Student: How does a nanobody grip a helical surface where greasy side chains lie among acidic and polar ones? That is the problem posed by this site on LuxU, a phosphorelay protein from Vibrio.

The target sequence is MREWINQSQIDVLAKEIGAENIPLLLNIFVDELNAYQRRLRSEPHANQREYLQEISHALKSSAASFGAERLRGKAIELDRLAHTDLTFDLAYEVEQMLELLGQTHQRYLQLVD

The starting nanobody is QVQLQESGGGLVQAGGSLRLSCAASGNISSNYANGWYRQAPGKEREFVASILPRGYTIYADSVKGRFTISRDNAKNTVYLQMNSLKPEDTAVYYCAVGDLQGVFPSRDFDYWGQGTQVTVSS

Backbone model:
Amino acid sequence: MREWINQSQIDVLAKEIGAENIPLLLNIFVDELNAYQRRLRSEPHANQREYLQEISHALKSSAASFGAERLRGKAIELDRLAHTDLTFDLAYEVEQMLELLGQTHQRYLQLVD
Amino acid sequence: QVQLQESGGGLVQAGGSLRLSCAASGNISSNYANGWYRQAPGKEREFVASILPRGYTIYADSVKGRFTISRDNAKNTVYLQMNSLKPEDTAVYYCAVGDLQGVFPSRDFDYWGQGTQVTVSS
């Protein structure tokens, strides 16, 4: 449905803060995606729900800023669920987020060369 | 709620220096990014400098090498040291702070100061 990388959003960011700053910011984003993925994989089962909610909340803004539209969409969904009493399949959602983090990380890593 | 107070602006001759301060009150997360923006009359607000939660600093090309951003976490204060000032640096300077959603530098800062005037005479 949405693209993995919305380049026009990155272009908007570049216009606002200067294109010369974009490589540093992209590398920071790539490092954050890797860190989220590593910790979510290693987080003890009892803590996974809280951590998943924490990174989903953080990703709403950071994924939007860098045009990571698929990751953003999932982050919004999970952040919304954290504000309800609805149960969800934690193991399934952890796996879906890990997949999105990995695929997004790979694509942005190729972008920064 | 976070309130930001800028100080240190004023009139200075070209080639001179000024140090701007931005003191924050209220609950500030260690994950906040801090930034400085400026706006000259009749122009759009433009990015000047930012210091990220992990201490990375970012500068607009027009000020790189002349301006230095720093942060004193104990005082909840961010500084902008401006050296080798030029008439083109004349503007109202605004500080900004982004909360948990501002992990990366962006123009989506949650809190903005009132601004402090910097005037550089030729």

Tutor: It has to cover nonpolar surface without leaving buried polar groups unpartnered. Every structure and outcome here is computed, not measured. Numbering runs sequentially along each chain, not by an antibody scheme, and each variant is compared with the incumbent, the best design so far.

Student: Does I58L, in CDR2, make the binder stick better?

Tutor: No, predicted binding stays roughly where it was. Leucine keeps isoleucine's contacts with target Asn21 and Leu25 and adds Leu24. The pose shifts, gaining packing elsewhere but breaking the salt bridge from binder Arg54 to target Glu32, so the changes may cancel. Ile58 stays.

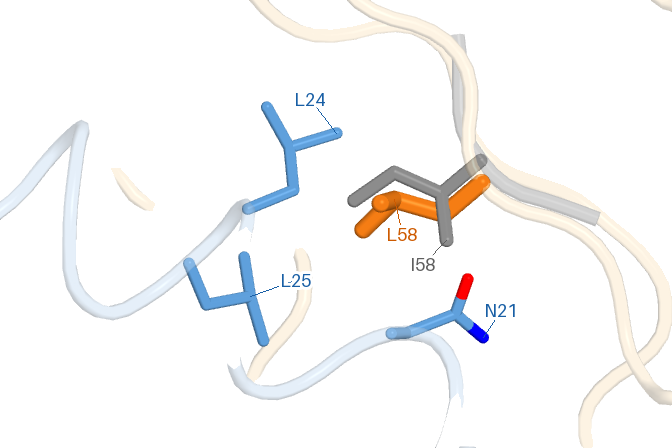
I58L, with the old side chain gray, the new one orange, and target Asn21, Leu24 and Leu25 blue. The close-ups each come from a single predicted structure, whose polar contacts are dashed; only those that persist from model to model count as bonds in the text.

Student: Does L100P, in CDR3, favour or disfavour binding?

Tutor: It is predicted to do neither. Neither leucine nor proline makes a lasting contact with the target here, and the starting design remains the incumbent.

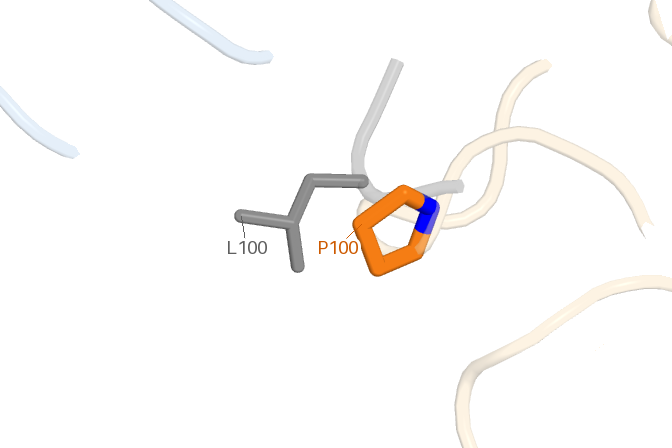
L100P, with no target residue near enough to draw.

Student: Should R107S, also in CDR3, keep, gain or lose binding?

Tutor: It is expected to keep it. Arginine rests against target Glu16, whereas serine finds no steady partner. The pose shifts and binder Arg54 again loses its salt bridge, suggesting that neither contact is essential in this design. The mutation is not adopted.

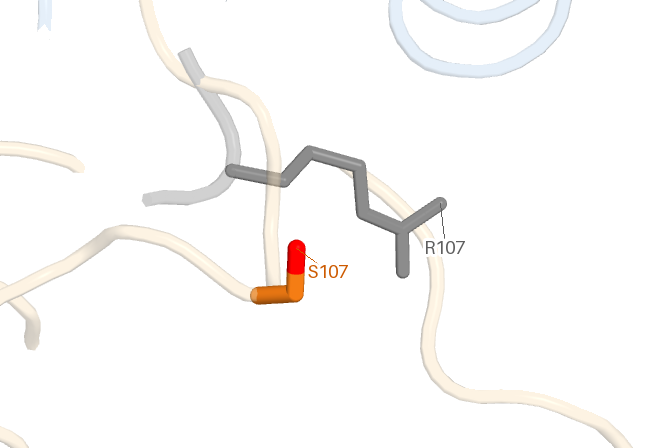
R107S, with the old binder overlaid on the new pose.

Student: Does Q101N, in the same loop, tighten binding?

Tutor: No, computed binding is about level. Glutamine makes a backbone hydrogen bond with target Ser61, while the shorter asparagine lies against target Ala58. Binder Phe104 gains contact with target Leu25, perhaps offsetting contacts lost by binder Arg54 and Arg107. The incumbent stands.

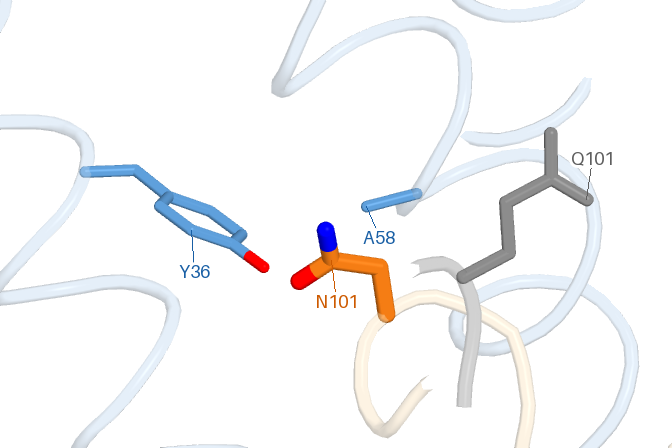
Q101N near target Tyr36 and Ala58, with the old binder overlaid on the new pose.

Student: Comment on whether L100T favours binding.

Tutor: It does, by prediction. Where leucine has no stable partner, threonine settles against target His57. Its small, partly polar side chain may suit the histidine's surroundings better than leucine or proline does. This variant becomes the incumbent.

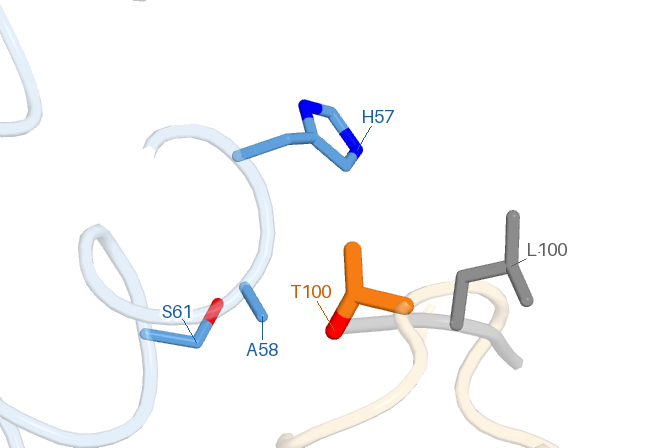
L100T beside target His57, Ala58 and Ser61.

Student: Is Y59N, in CDR2, likely to keep, gain or lose binding?

Tutor: It is predicted to keep it. Both residues make a backbone hydrogen bond to target Asn21, which does not need the ring. Tyrosine is retained.

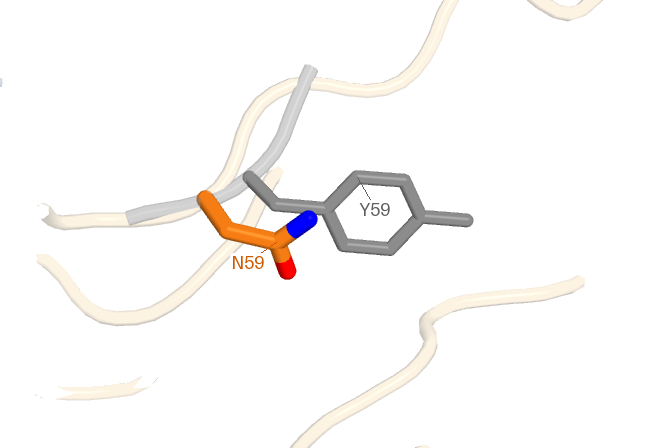
Y59N, with no target residue within drawing range.

Student: Does G102L, in CDR3, give a firmer hold?

Tutor: No, modelled binding hardly moves. Glycine only grazes the target, while leucine nestles against target Ile28, Phe29, Ser62 and Phe66. The contacts do not explain why that extra packing brings no benefit, and glycine stays.

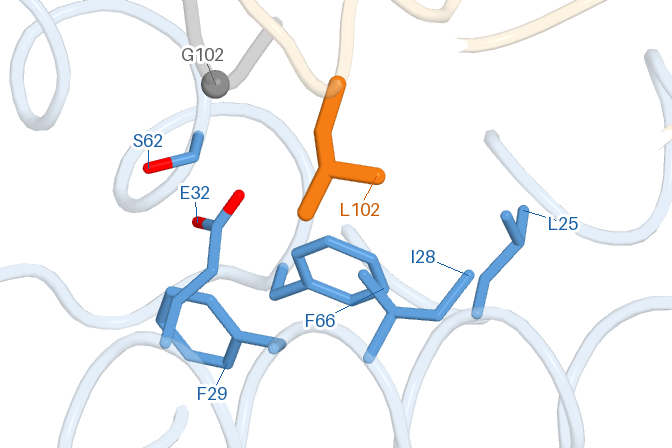
G102L among target Leu25, Ile28, Phe29, Glu32, Ser62 and Phe66, with the old binder overlaid on the new pose.

Student: Is P105L, further along CDR3, favourable or unfavourable?

Tutor: It strongly favours predicted binding. The incumbent's proline merely brushes target Leu13, but leucine sits against Leu13, Glu16 and Ser65. Hydrogen bonds also appear from binder Gln101 to target Tyr36 and, through the backbone, from binder Ser106 to target Glu16. Leucine probably adds nonpolar reach, while removing proline's constraint may let the loop settle. It is carried forward.

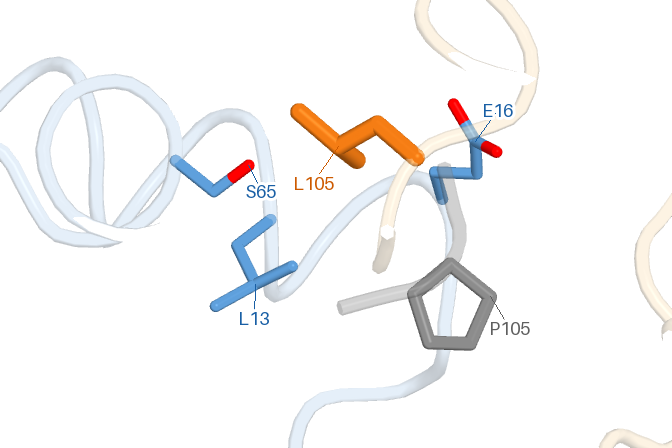
P105L beside target Leu13, Glu16 and Ser65, with the old binder overlaid on the new pose.

Student: On this new incumbent, does Y59N keep, gain or lose binding?

Tutor: Now it is expected to lose binding. The backbone bond to target Asn21 survives, and binder Lys64 gains a salt bridge with target Glu20, but binder Gln101 loses its bond to target Tyr36. That bond is absent from the earlier incumbent, which may explain the different outcomes. Tyrosine stays.

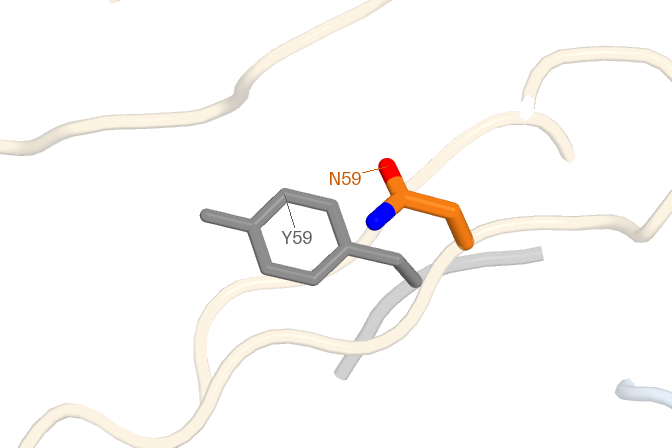
Y59N in the Leu105 background, with no target residue near enough to draw.

Student: Does Y32R, in CDR1, make it stick better?

Tutor: Yes, predicted binding improves. Neither residue touches the target consistently, so contacts do not explain it. Longer-range attraction between arginine and this acidic surface is one possibility. The variant becomes the incumbent.

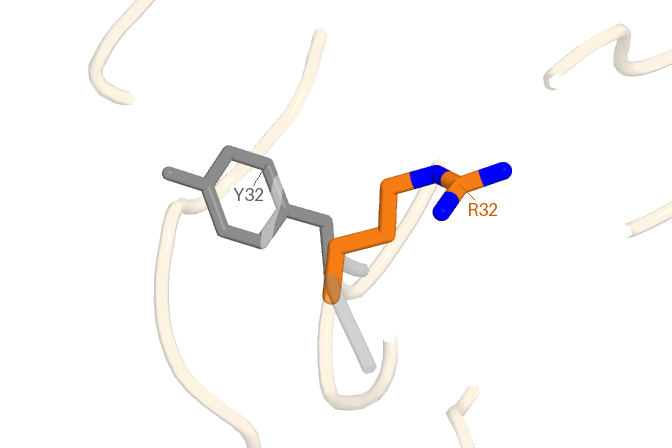
Y32R, with no target residue within drawing range.

Student: Does F104L, in CDR3, favour or disfavour binding?

Tutor: It heavily disfavours computed binding. Phenylalanine spans target Leu25, Ile28, Ser62 and Phe66, whereas leucine reaches only Leu13 and Phe66. Binder Tyr56, Ile58 and Lys64 lose contacts too, suggesting that the broad, flat ring seats the wider interface. Phenylalanine is retained.

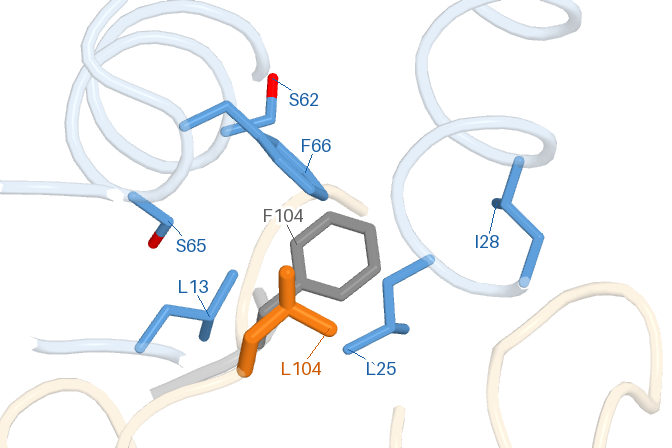
F104L among target Leu13, Leu25, Ile28, Ser62, Ser65 and Phe66.

Student: What is expected of R54N, in CDR2: binding kept, gained or lost?

Tutor: A loss is predicted. In this incumbent, Arg54 forms its salt bridge with target Asp31. Shorter, neutral asparagine makes no steady contact, probably lacking both reach and charge, so arginine stays.

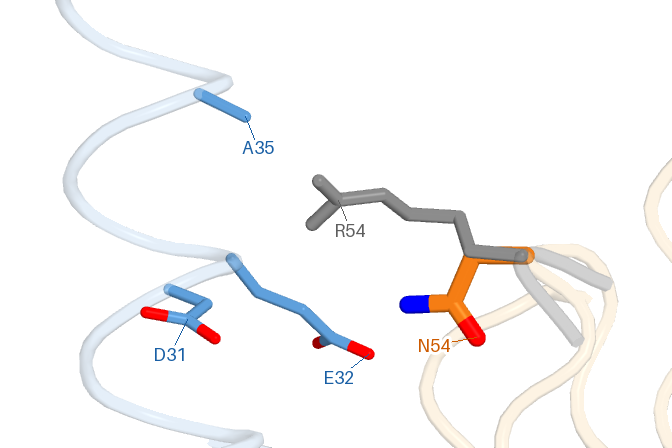
R54N near target Asp31, Glu32 and Ala35.

Student: Does Y59G improve the grip?

Tutor: No, modelled binding worsens. Glycine keeps the backbone bond to target Asn21, and binder Phe47 and Leu52 gain packing. However, binder Tyr56 and Gln101 lose their hydrogen bonds, and binder Ile58 leaves target Ile28. The tyrosine may position other residues indirectly, and it is kept.

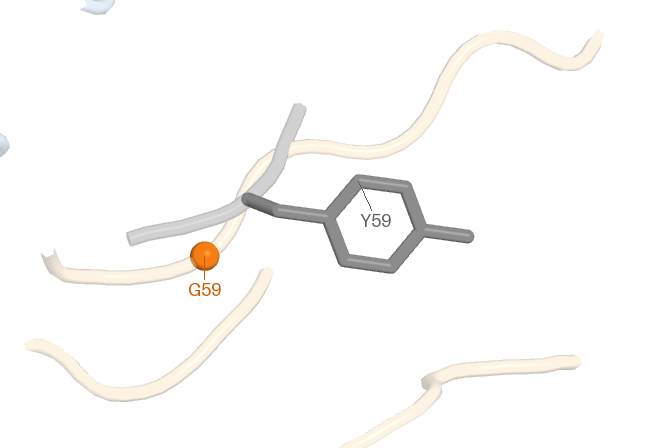
Y59G, with no target residue close enough to show.

Student: Comment on whether R54G favours or disfavours binding.

Tutor: It disfavours predicted binding. Glycine cannot form the salt bridge to target Asp31, and binder Ile58 slips off target Ile28. As with asparagine, the missing charge pair is the likely cost. The incumbent stands.

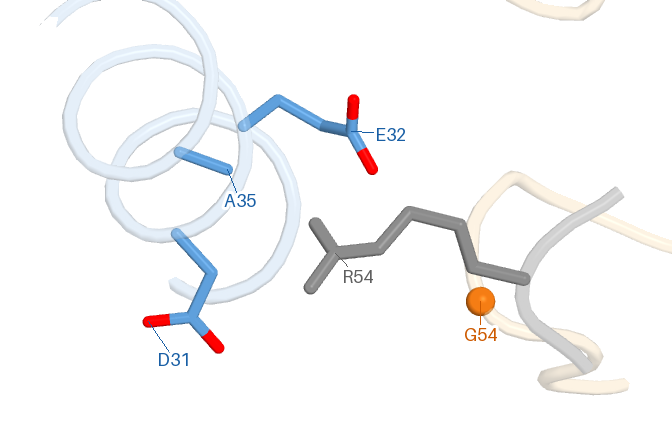
R54G near target Asp31, Glu32 and Ala35.

Student: Would Y56L, also in CDR2, keep, gain or lose binding?

Tutor: It is expected to lose binding. Leucine still lies against target Ile28, but has no hydroxyl to replace tyrosine's hydrogen bond with target Asp31. Packing alone seems insufficient here, so tyrosine stays.

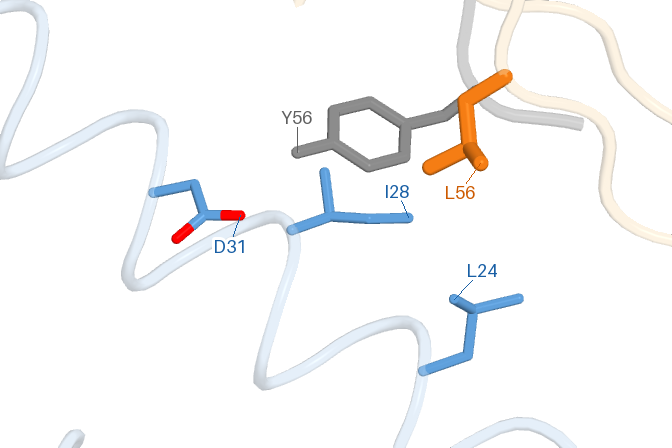
Y56L beside target Leu24, Ile28 and Asp31.

Student: Does Q101K make the binder hold more tightly?

Tutor: No, predicted binding is far worse. Lysine touches target Tyr36 and Ala58 but loses glutamine's hydrogen bond to Tyr36, while binder Tyr56, Ile58 and Thr100 also shed contacts. Given that asparagine is tolerated in the starting design, this spot may suit a neutral amide better than a long, charged side chain. Glutamine stays.

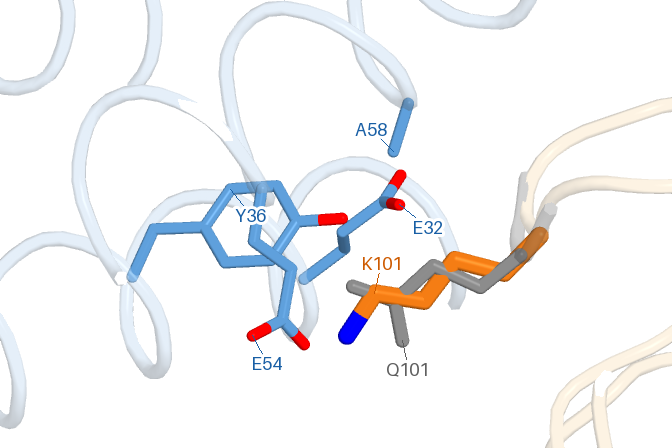
Q101K among target Glu32, Tyr36, Glu54 and Ala58.

Student: Which design comes out best overall?

Tutor: Y32R+L100T+P105L, which is predicted to bind far better than the start and has a confidently modelled interface.

Its sequence is QVQLQESGGGLVQAGGSLRLSCAASGNISSNRANGWYRQAPGKEREFVASILPRGYTIYADSVKGRFTISRDNAKNTVYLQMNSLKPEDTAVYYCAVGDTQGVFLSRDFDYWGQGTQVTVSS

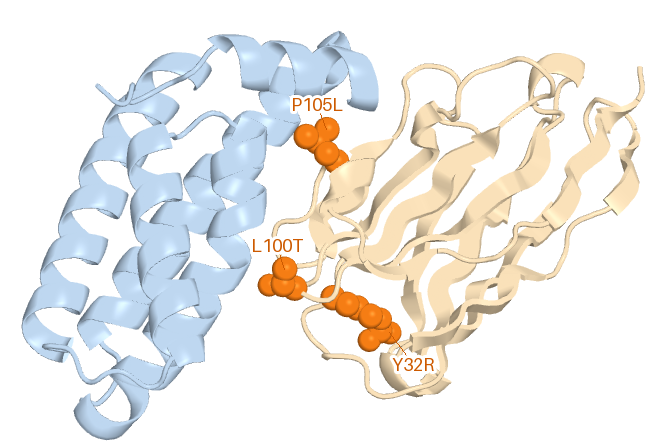
The whole complex, with the target pale blue, the binder pale orange and the Y32R+L100T+P105L side chains as orange spheres.

Student: So what does this target want from a binder?

Tutor: The predictions favour a nonpolar centre with well-placed polar partners around it. In CDR3, that means aromatic Phe104 over target Leu25, Ile28 and Phe66, and aliphatic Leu105 against target Leu13. Beside them, small, polar Thr100 meets target His57, and the neutral amide of Gln101 bonds to target Tyr36.

In CDR2, they favour positively charged Arg54 and the hydroxyl of Tyr56 both engaging target Asp31, while binder Tyr56 and Ile58 cover target Ile28. Binder Arg32 and the ring of binder Tyr59 are preferred too, apparently for indirect reasons.

In this design, the predictions argue against shrinking the rings at binder positions 56, 59 and 104, removing the charge at 54, or placing lysine at 101. Extra packing does not always help, and a mutation tolerated in one design can be costly once the surrounding contacts change.